# Fitting a nanobody to a Paenibacillus peptidase S12 domain protein

A protein surface that mixes nonpolar side chains with acidic ones poses a chemical problem: a binder must cover the former without leaving the latter stripped of water and unpaired. The site considered here, on the Peptidase S12 Pab87-related C-terminal domain-containing protein from Paenibacillus, spread such a mixture over strands and loops. Every structure and every effect on binding described below was computed by a predictive model, not measured.

Target sequence: MGQKKEAAVTSEPVTNSKTPSDEKESIVPMSASLLDLAGTYVHAGYGEMIVELVDGGLRAGYNSMLFPLTHQNANQFELHVTEFDIKTKATFLTDSNGSVDRLSVILLLEPGAKEIEFVRITSGSK

Starting nanobody (VHH): QVQLVESGGGLVQAGGSLRLSCGASGTIVDFSVMGWYRQASGKQRELVASIFGNGGTTYADSVKGRFTISRDNAKNTVYLQMNSLKPEDTAVYYCKALSFTGPKMGFYWGQGTQVTVSS

Folding the sequences together gives this model.
């Protein structure tokens, strides 16, 4: 009677290549909505990056330039510098409460360049 | 005002070589990436090659092994050595650069230089 569940478990899902949980291990869901990612992120040396949600997609504004952000995995996005077809990593980071409070970008565009961390500011006084 | 200026274009026979140069007036701008685009008559613009401040390079598949991009960071100058030229390399070549930091951030480009490869 109970071996029907084990036969299904042993032949199809537990072959470890087709179970949903195995496929999910390579993709981590986003911890925040796209709207929650929008905001202003600042760095003392690199200035201000403004993230907007427009027509269902995110864009990063930096020094009067606009760059599409394409979701990759979890809170990681690809920032596209379309002029040179450069794709660089942009990751939204959360505090201990799960709120997005930082944006990490490989801003210098060089292969192997270090990430630059921008800190989200609160817009309550505006 | 910073402006990019290309030179080295011209007419050349198939199989020949040209070297394009591009320099910035004012030379104070620190470019994160410099590179070359080309546009043949009636075609879409194509990124040919790019070079980062650390020397990393990219090439379009159509030019790999024939073209070499280099830069002189002290002069803020980028070069494109074009060898084994083919008629399909005929285009206007545009120098472009991006400064991603500092007081003069933004994109910079020149007016282009014509390269014509005759068969």
């Amino acid at each position: 009677m109970g071996q029907k569940k084990e036969a299904a478990v042993t032949s199809e899902p537990v072959t470890n290549s087709k179970t949903p949980s195995d496929e999910k291990e390579s993709i981590v869901p986003m911890s925040a909505s796209l709207l929650d990612l929008a905001g202003t992120y600042v760095h003392a040396g690199y200035g201000e990056m403004i993230v907007e949600l427009v027509d269902g997609g995110l864009r990063a504004g930096y020094n009067s330039m606009l760059f599409p952000l394409t979701h990759q995995n979890a809170n990681q996005f690809e920032l596209h510098v379309t002029e040179f077809d450069i794709k660089t990593k942009a990751t939204f980071l959360t505090d201990s409460n799960g709120s997005v409070d930082r944006l990490s970008v490989i801003l210098l565009l060089e292969p192997g360049a270090k990430e630059i961390e921008f800190v989200r500011i609160t817009s309550g006084s505006k | 005002q910073v402006q990019l200026v290309e030179s080295g274009g011209g007419l050349v026979q198939a199989g020949g070589s040209l070297r394009l140069s591009c320099g910035a007036s004012g030379t104070i701008v620190d470019f994160s990436v410099m590179g070359w685009y080309r546009q043949a008559s009636g075609k879409q613009r194509e990124l040919v090659a790019s070079i980062f401040g650390n020397g990393g390079t990219t090439y379009a598949d159509s030019v790999k092994g024939r073209f070499t991009i280099s830069r002189d960071n002290a002069k803020n100058t980028v070069y494109l050595q074009m060898n084994s030229l083919k008629p399909e390399d005929t285009a206007v070549y545009y120098c472009k650069a991006l400064s991603f930091t500092g007081p003069k951030m933004g994109f910079y480009w020149g007016q282009g230089t014509q390269v014509t490869v005759s068969s």

Numbering runs sequentially along each chain, and residues belong to the binder unless assigned to the target. Each trial modified the best design so far, called the parent.

## Trial 1: G35A+G53V+N54E

G35 in CDR1 grazed target F84. In CDR2, G53 lay at the edge of target E110, and N54 beside target E110 and P111. With G35A+G53V+N54E, predicted binding weakened, and the parent was kept. No reliable pose emerged. Repulsion between E54 and target E110 was plausible, but could not be separated from the replacement of the glycines.

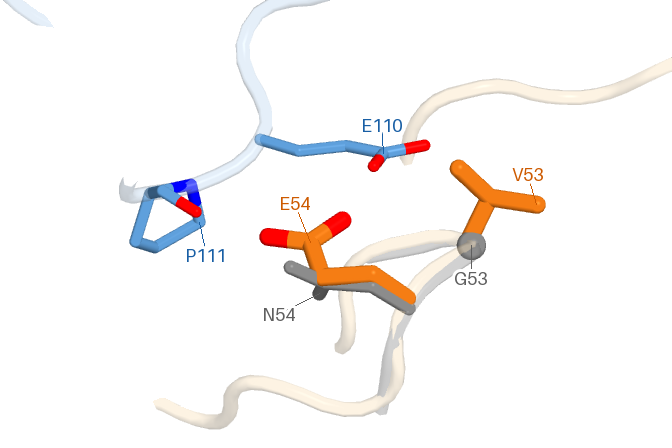
N54E and G53V laid onto the parent's pose near target E110 and P111, with old side chains gray, new ones orange and target residues blue. The close-ups each come from a single predicted structure, whose polar contacts are dashed; the text counts only contacts that most of the models share.

## Trial 2: V33A+G35L

In CDR1, V33 rested against target F84 and I86, while G35 scarcely reached target F84. Grafting V33A+G35L onto the parent loosened its predicted grip, and the pair was dropped. The variant could not be placed with confidence. Shortening V33 may have removed useful nonpolar contact, although that substitution was not tested alone.

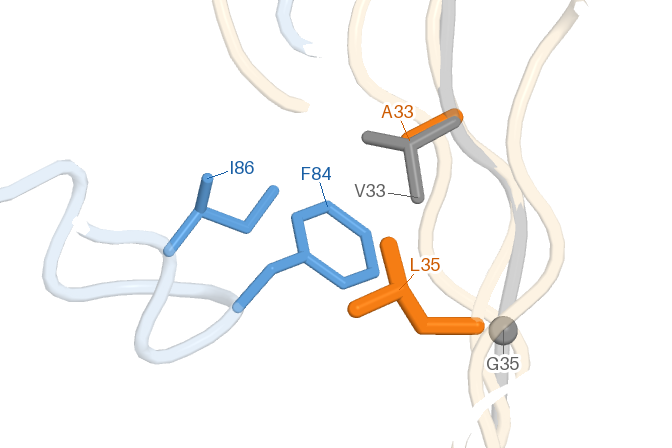
V33A+G35L laid onto the parent's pose, with target F84 and I86.

## Trial 3: M105A

M105 in CDR3 lay against target N63, a polar loop residue. According to the model, M105A likely enhanced binding, and it was carried forward.

A105 touched target Y62 and N63 and made a backbone hydrogen bond to the latter. F100 gained a backbone hydrogen bond to target Y62, although framework Y37 lost its packing against target F84. Removing a long, flexible side chain probably let the CDR3 main chain approach its polar partners.

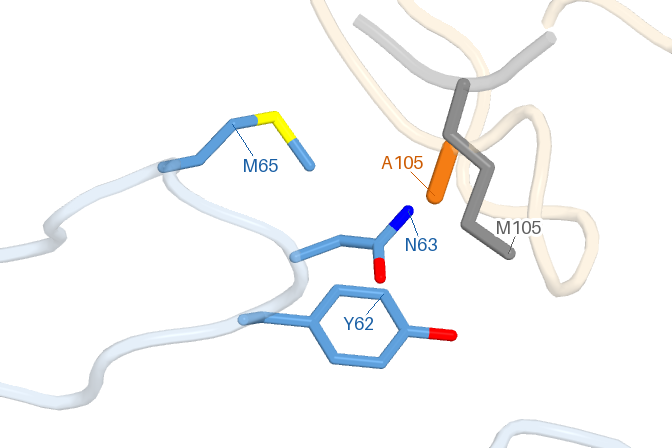
M105A with target Y62, N63 and M65.

## Trial 4: G35L+N54Q+G102R

G35 still grazed target F84. N54 touched target E110 and made a backbone hydrogen bond to it, while G102 in CDR3 made one to target N63. The prediction for G35L+N54Q+G102R was essentially no change, so the parent stayed.

L35 met target F84, Q54 kept the bond and reached target L108, and R102 lay on target Y46 and G47. G56 also gained a backbone bond to target E110. However, Y37 lost its bond to the backbone of target E83, and L47 and S50 left target F84. Gains and losses may have cancelled.

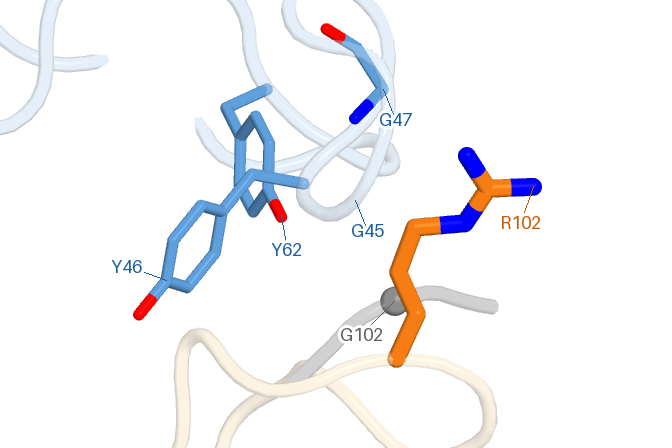
G102R with target G45, Y46, G47 and Y62.

## Trial 5: F52I

The ring of F52 in CDR2 covered target I86, L109 and E110. The nanobody with F52I was a stronger predicted binder than the parent and replaced it.

I52 retained target I86 and L109 but released target E110. A compact, branched side chain may have suited the aliphatic pair without crowding the glutamate. The gain came even though K96 lost its salt bridge to target E83 and F100 its contact with target M65.

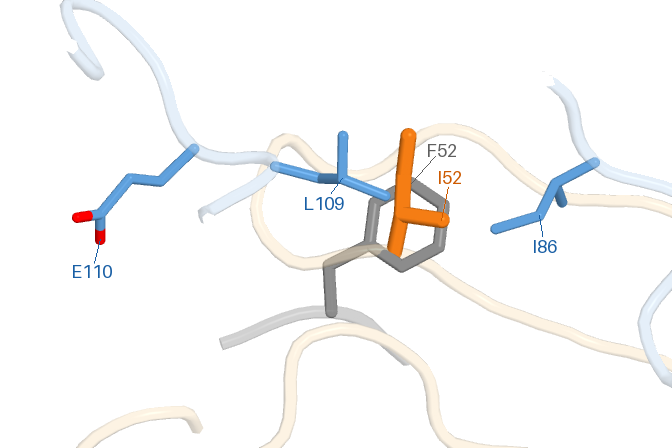
F52I with target I86, L109 and E110.

## Trial 6: G35Y+N54F+K96E

G35 bordered target F84, against which K96 of CDR3 packed. N54 touched target E110 and P111 and shared a main-chain hydrogen bond with target L109. When G35Y+N54F+K96E was modeled, the complex was greatly destabilized, and the set was discarded. No dependable pose remained to explain why. A new negative charge near target E83 could have contributed, as could either added ring.

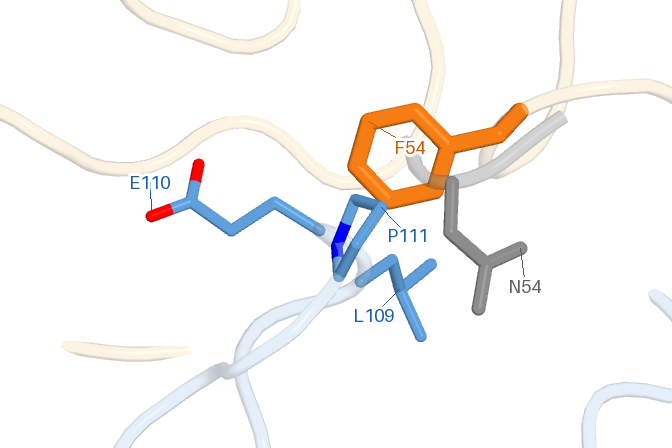
N54F with target L109, E110 and P111.

## Trial 7: L98M

L98 in CDR3 sat against a nonpolar cluster formed by target M65, V81 and F84. With L98M, predicted binding weakened, and the parent was retained.

M98 kept these partners and added target F67. Elsewhere, S32 lost its hydrogen bond to the backbone of target L107, and G53 and N54 lost their main-chain bonds to target L109. In this parent, accommodating the longer side chain may have shifted the other loops unfavorably.

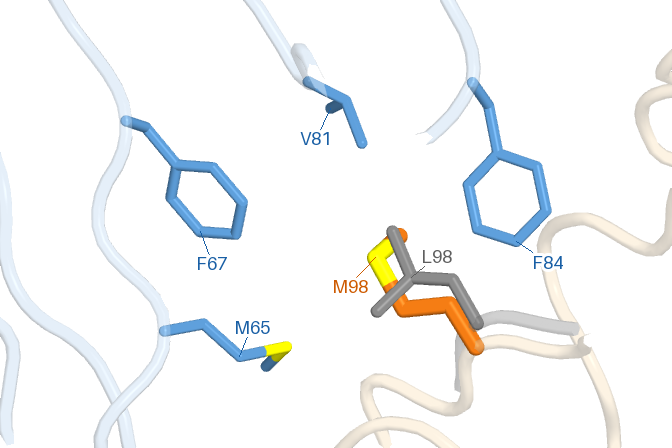
L98M with target M65, F67, V81 and F84.

## Trial 8: A97P+L98I

A97 in CDR3 made only glancing contact with target F84, while L98 engaged target M65, V81 and F84. Introducing A97P+L98I sharply loosened the predicted grip, and neither substitution was kept. The pose became uncertain. Proline removes a backbone hydrogen bond donor and isoleucine branches close to the main chain, so either might have distorted the base of CDR3.

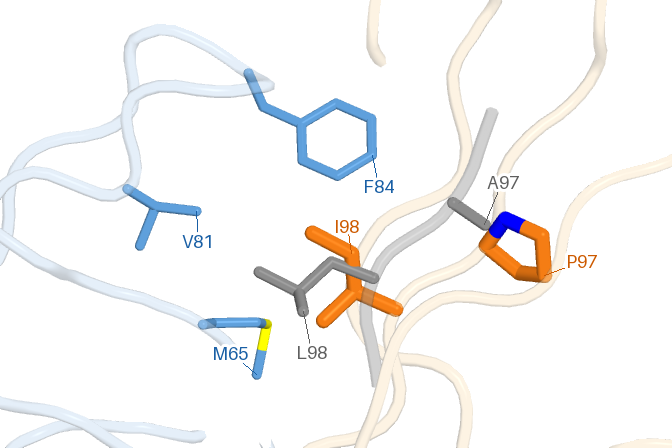
A97P+L98I with target M65, V81 and F84.

## Trial 9: L98F

L98, still against target M65, V81 and F84, was next exchanged for an aromatic residue. The model indicated that L98F likely diminished binding severely, and leucine stayed.

F98 touched the same cluster and target F67, while F100 lost its backbone bond to target Y62. The rigid ring was perhaps too bulky to fit without disturbing CDR3, so reaching an extra partner did not mean a better fit.

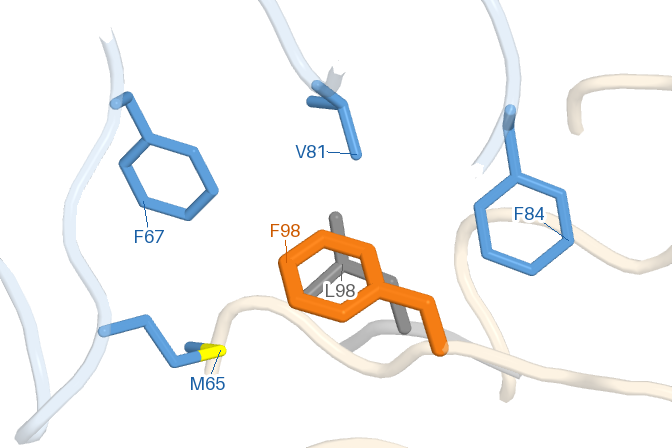
L98F with target M65, F67, V81 and F84.

## Trial 10: G53T

G53 in CDR2 shared a main-chain hydrogen bond with target L109. The computed result for G53T was no appreciable change, and the parent was kept. T53 gave up that bond and leaned on target E110 instead, apparently an even exchange.

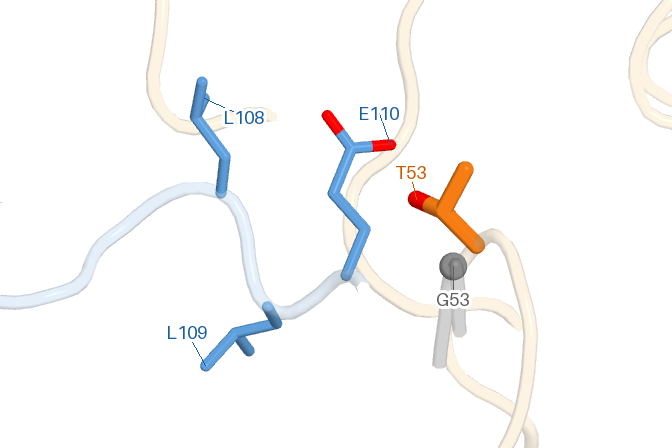
G53T with target L108, L109 and E110.

## Trial 11: A97F+L98V+A105Y

Within CDR3, A97 skirted target F84, L98 contacted target M65, V81 and F84, and A105 fitted against target Y62 and N63, with a backbone bond to the latter. The nanobody with A97F+L98V+A105Y was a far weaker predicted binder than the parent and was set aside.

It had no trustworthy pose. Restoring bulk at position 105 may have undone the close approach seen in trial 3, but the other substitutions could equally have been responsible.

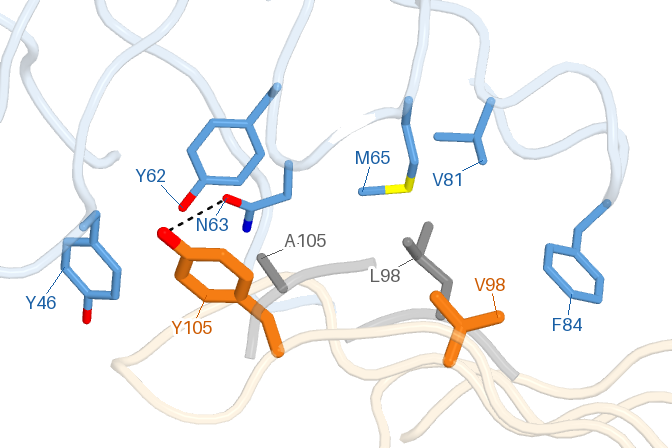
A105Y and L98V with target Y46, Y62, N63, M65, V81 and F84.

## Trial 12: F107L

F107 in CDR3 spanned target M65, V81, E83 and F84. When F107L was modeled, the complex was strongly destabilized, so phenylalanine was retained.

The leucine kept the other partners but fell short of target V81. A restored salt bridge from K96 to target E83 and a main-chain bond from G102 to target G45 did not compensate. The broad aromatic face probably covered this nonpolar patch in a way that a smaller side chain could not.

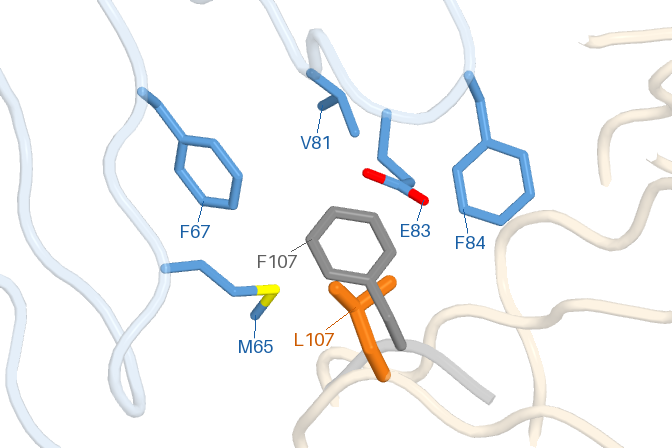
F107L with target M65, F67, V81, E83 and F84.

## Trial 13: L98M+G102P

L98 lay against target M65, V81 and F84, while G102 only brushed target G45, Y46, Y62 and N63. With L98M+G102P, predicted binding improved, and both substitutions entered the parent.

M98 again added target F67, and P102 settled against target Y46, although A105 lost its backbone bond to target N63. Because L98M alone had been unfavorable in the same parent, G102P accounted for the reversal. Proline may have stiffened the loop while offering its ring to the tyrosine. Whether it needed methionine alongside it was not tested.

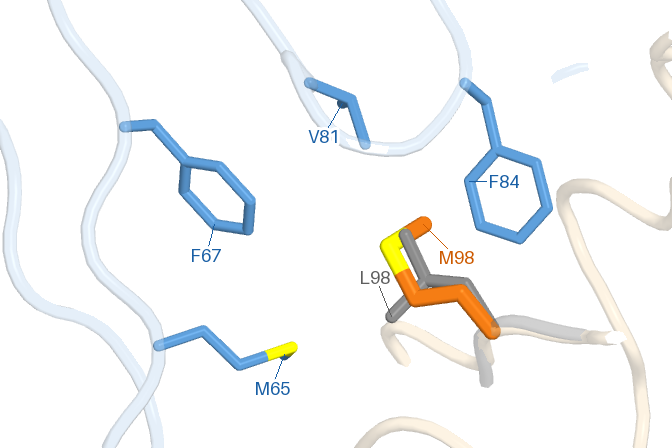
L98M with target M65, F67, V81 and F84, the old binder laid onto the new pose.

## Trial 14: S32N+G56T+F100V

S32 in CDR1 was hydrogen bonded to the backbone of target L107, and G56 in CDR2 had no consistent partner. F100 in CDR3 touched target Y62, F67 and L107, with a backbone bond to the tyrosine. Grafting S32N+G56T+F100V onto the parent tightened its predicted grip, and all three were carried forward.

V100 kept the backbone bond and the contact with target L107. N32 merely skimmed target L108 and L109, as T56 did target P111. G53 and N54 lost their main-chain bonds to target L109, and N54 also left target P111. These mostly reduced contacts did not explain the gain, and no single substitution could be credited.

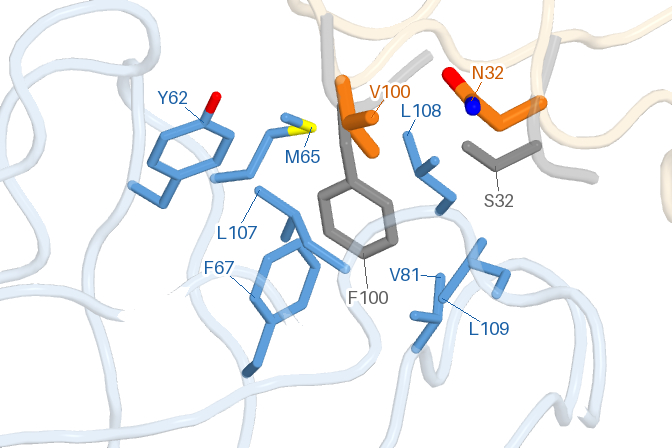
F100V and S32N with target Y62, M65, F67, V81, L107, L108 and L109.

## Trial 15: K96M

K96 lay along target E83 and F84, without a salt bridge in this parent. By the model's estimate, K96M likely had little effect on binding, and lysine stayed.

M96 kept both contacts, while Y37 gained packing against target E83 and N54 a backbone bond to target E110. Methionine resembles lysine in length but lacks its charge, which suggested that the positive charge was dispensable here.

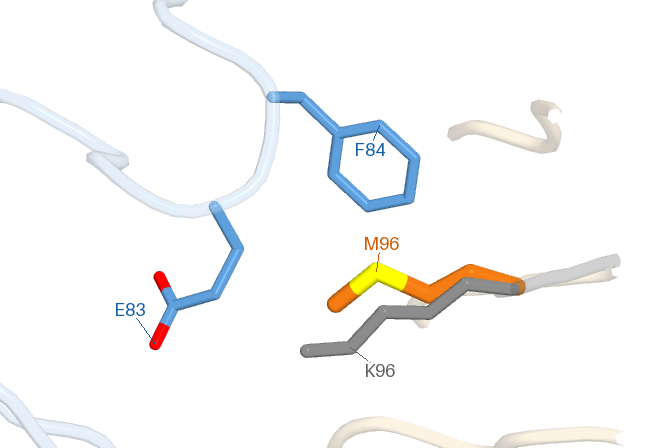
K96M with target E83 and F84.

## Trial 16: I52W+S99L+F107A

I52 contacted target I86 and L109, S99 in CDR3 grazed target M65, and F107 covered target M65, E83 and F84. The prediction for I52W+S99L+F107A was a large loss, and the parent stood.

W52 touched target I86 and E110 and bonded to the backbone of target L109, while L99 remained marginal. A107 reached only target E83. Y37 moved its hydrogen bond from the backbone of target E83 to that of target F84 and packed there. Losing the ring at position 107 was a likely cause, consistent with trial 12, although renewed bulk at position 52 may have contributed.

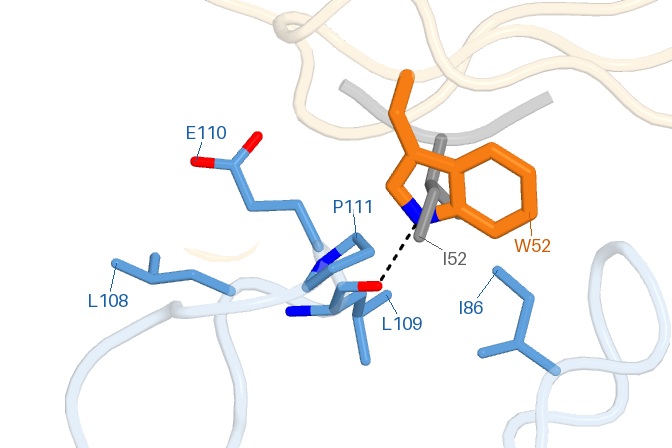
I52W with target I86, L108, L109, E110 and P111.

## The resulting design

The best design came from trial 14 and carried S32N+F52I+G56T+L98M+F100V+G102P+M105A. Its predicted binding was far better than that of the starting nanobody, and its interface was modeled with confidence.

Final sequence: QVQLVESGGGLVQAGGSLRLSCGASGTIVDFNVMGWYRQASGKQRELVASIIGNGTTTYADSVKGRFTISRDNAKNTVYLQMNSLKPEDTAVYYCKAMSVTPPKAGFYWGQGTQVTVSS

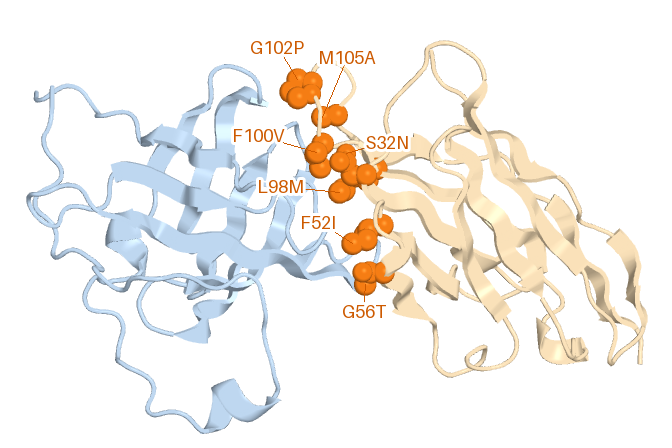
The whole final complex, with the target pale blue, the binder pale orange and side chains that differ from the start as orange spheres.

## What this target wants from a binder

The predictions favored nonpolar cover centered on target F84, which was surrounded by binder V33, L47, S50, K96, M98 and F107. Position 107 did best with its aromatic ring, whereas position 52 preferred isoleucine to phenylalanine against target I86 and L109. Position 98 suited leucine, or methionine when accompanied by P102 against target Y46. Position 96 accepted a long side chain with or without positive charge.

The favored hydrogen bonds involved main chains: Y37 and S50 bonded to the backbones of target E83 and F84, respectively, and V100 made a backbone bond to target Y62. Nearby, the small alanine was preferred at position 105, facing target N63.

The predictions argued against shrinking F107 or placing phenylalanine at position 98. Less certainly, because they were tested only in combination, they disfavored shortening V33, glutamate at positions 54 or 96, proline or phenylalanine at 97, and tyrosine at 105. Overall, they rewarded side chains that fitted their surroundings more consistently than they rewarded extra contacts or a salt bridge.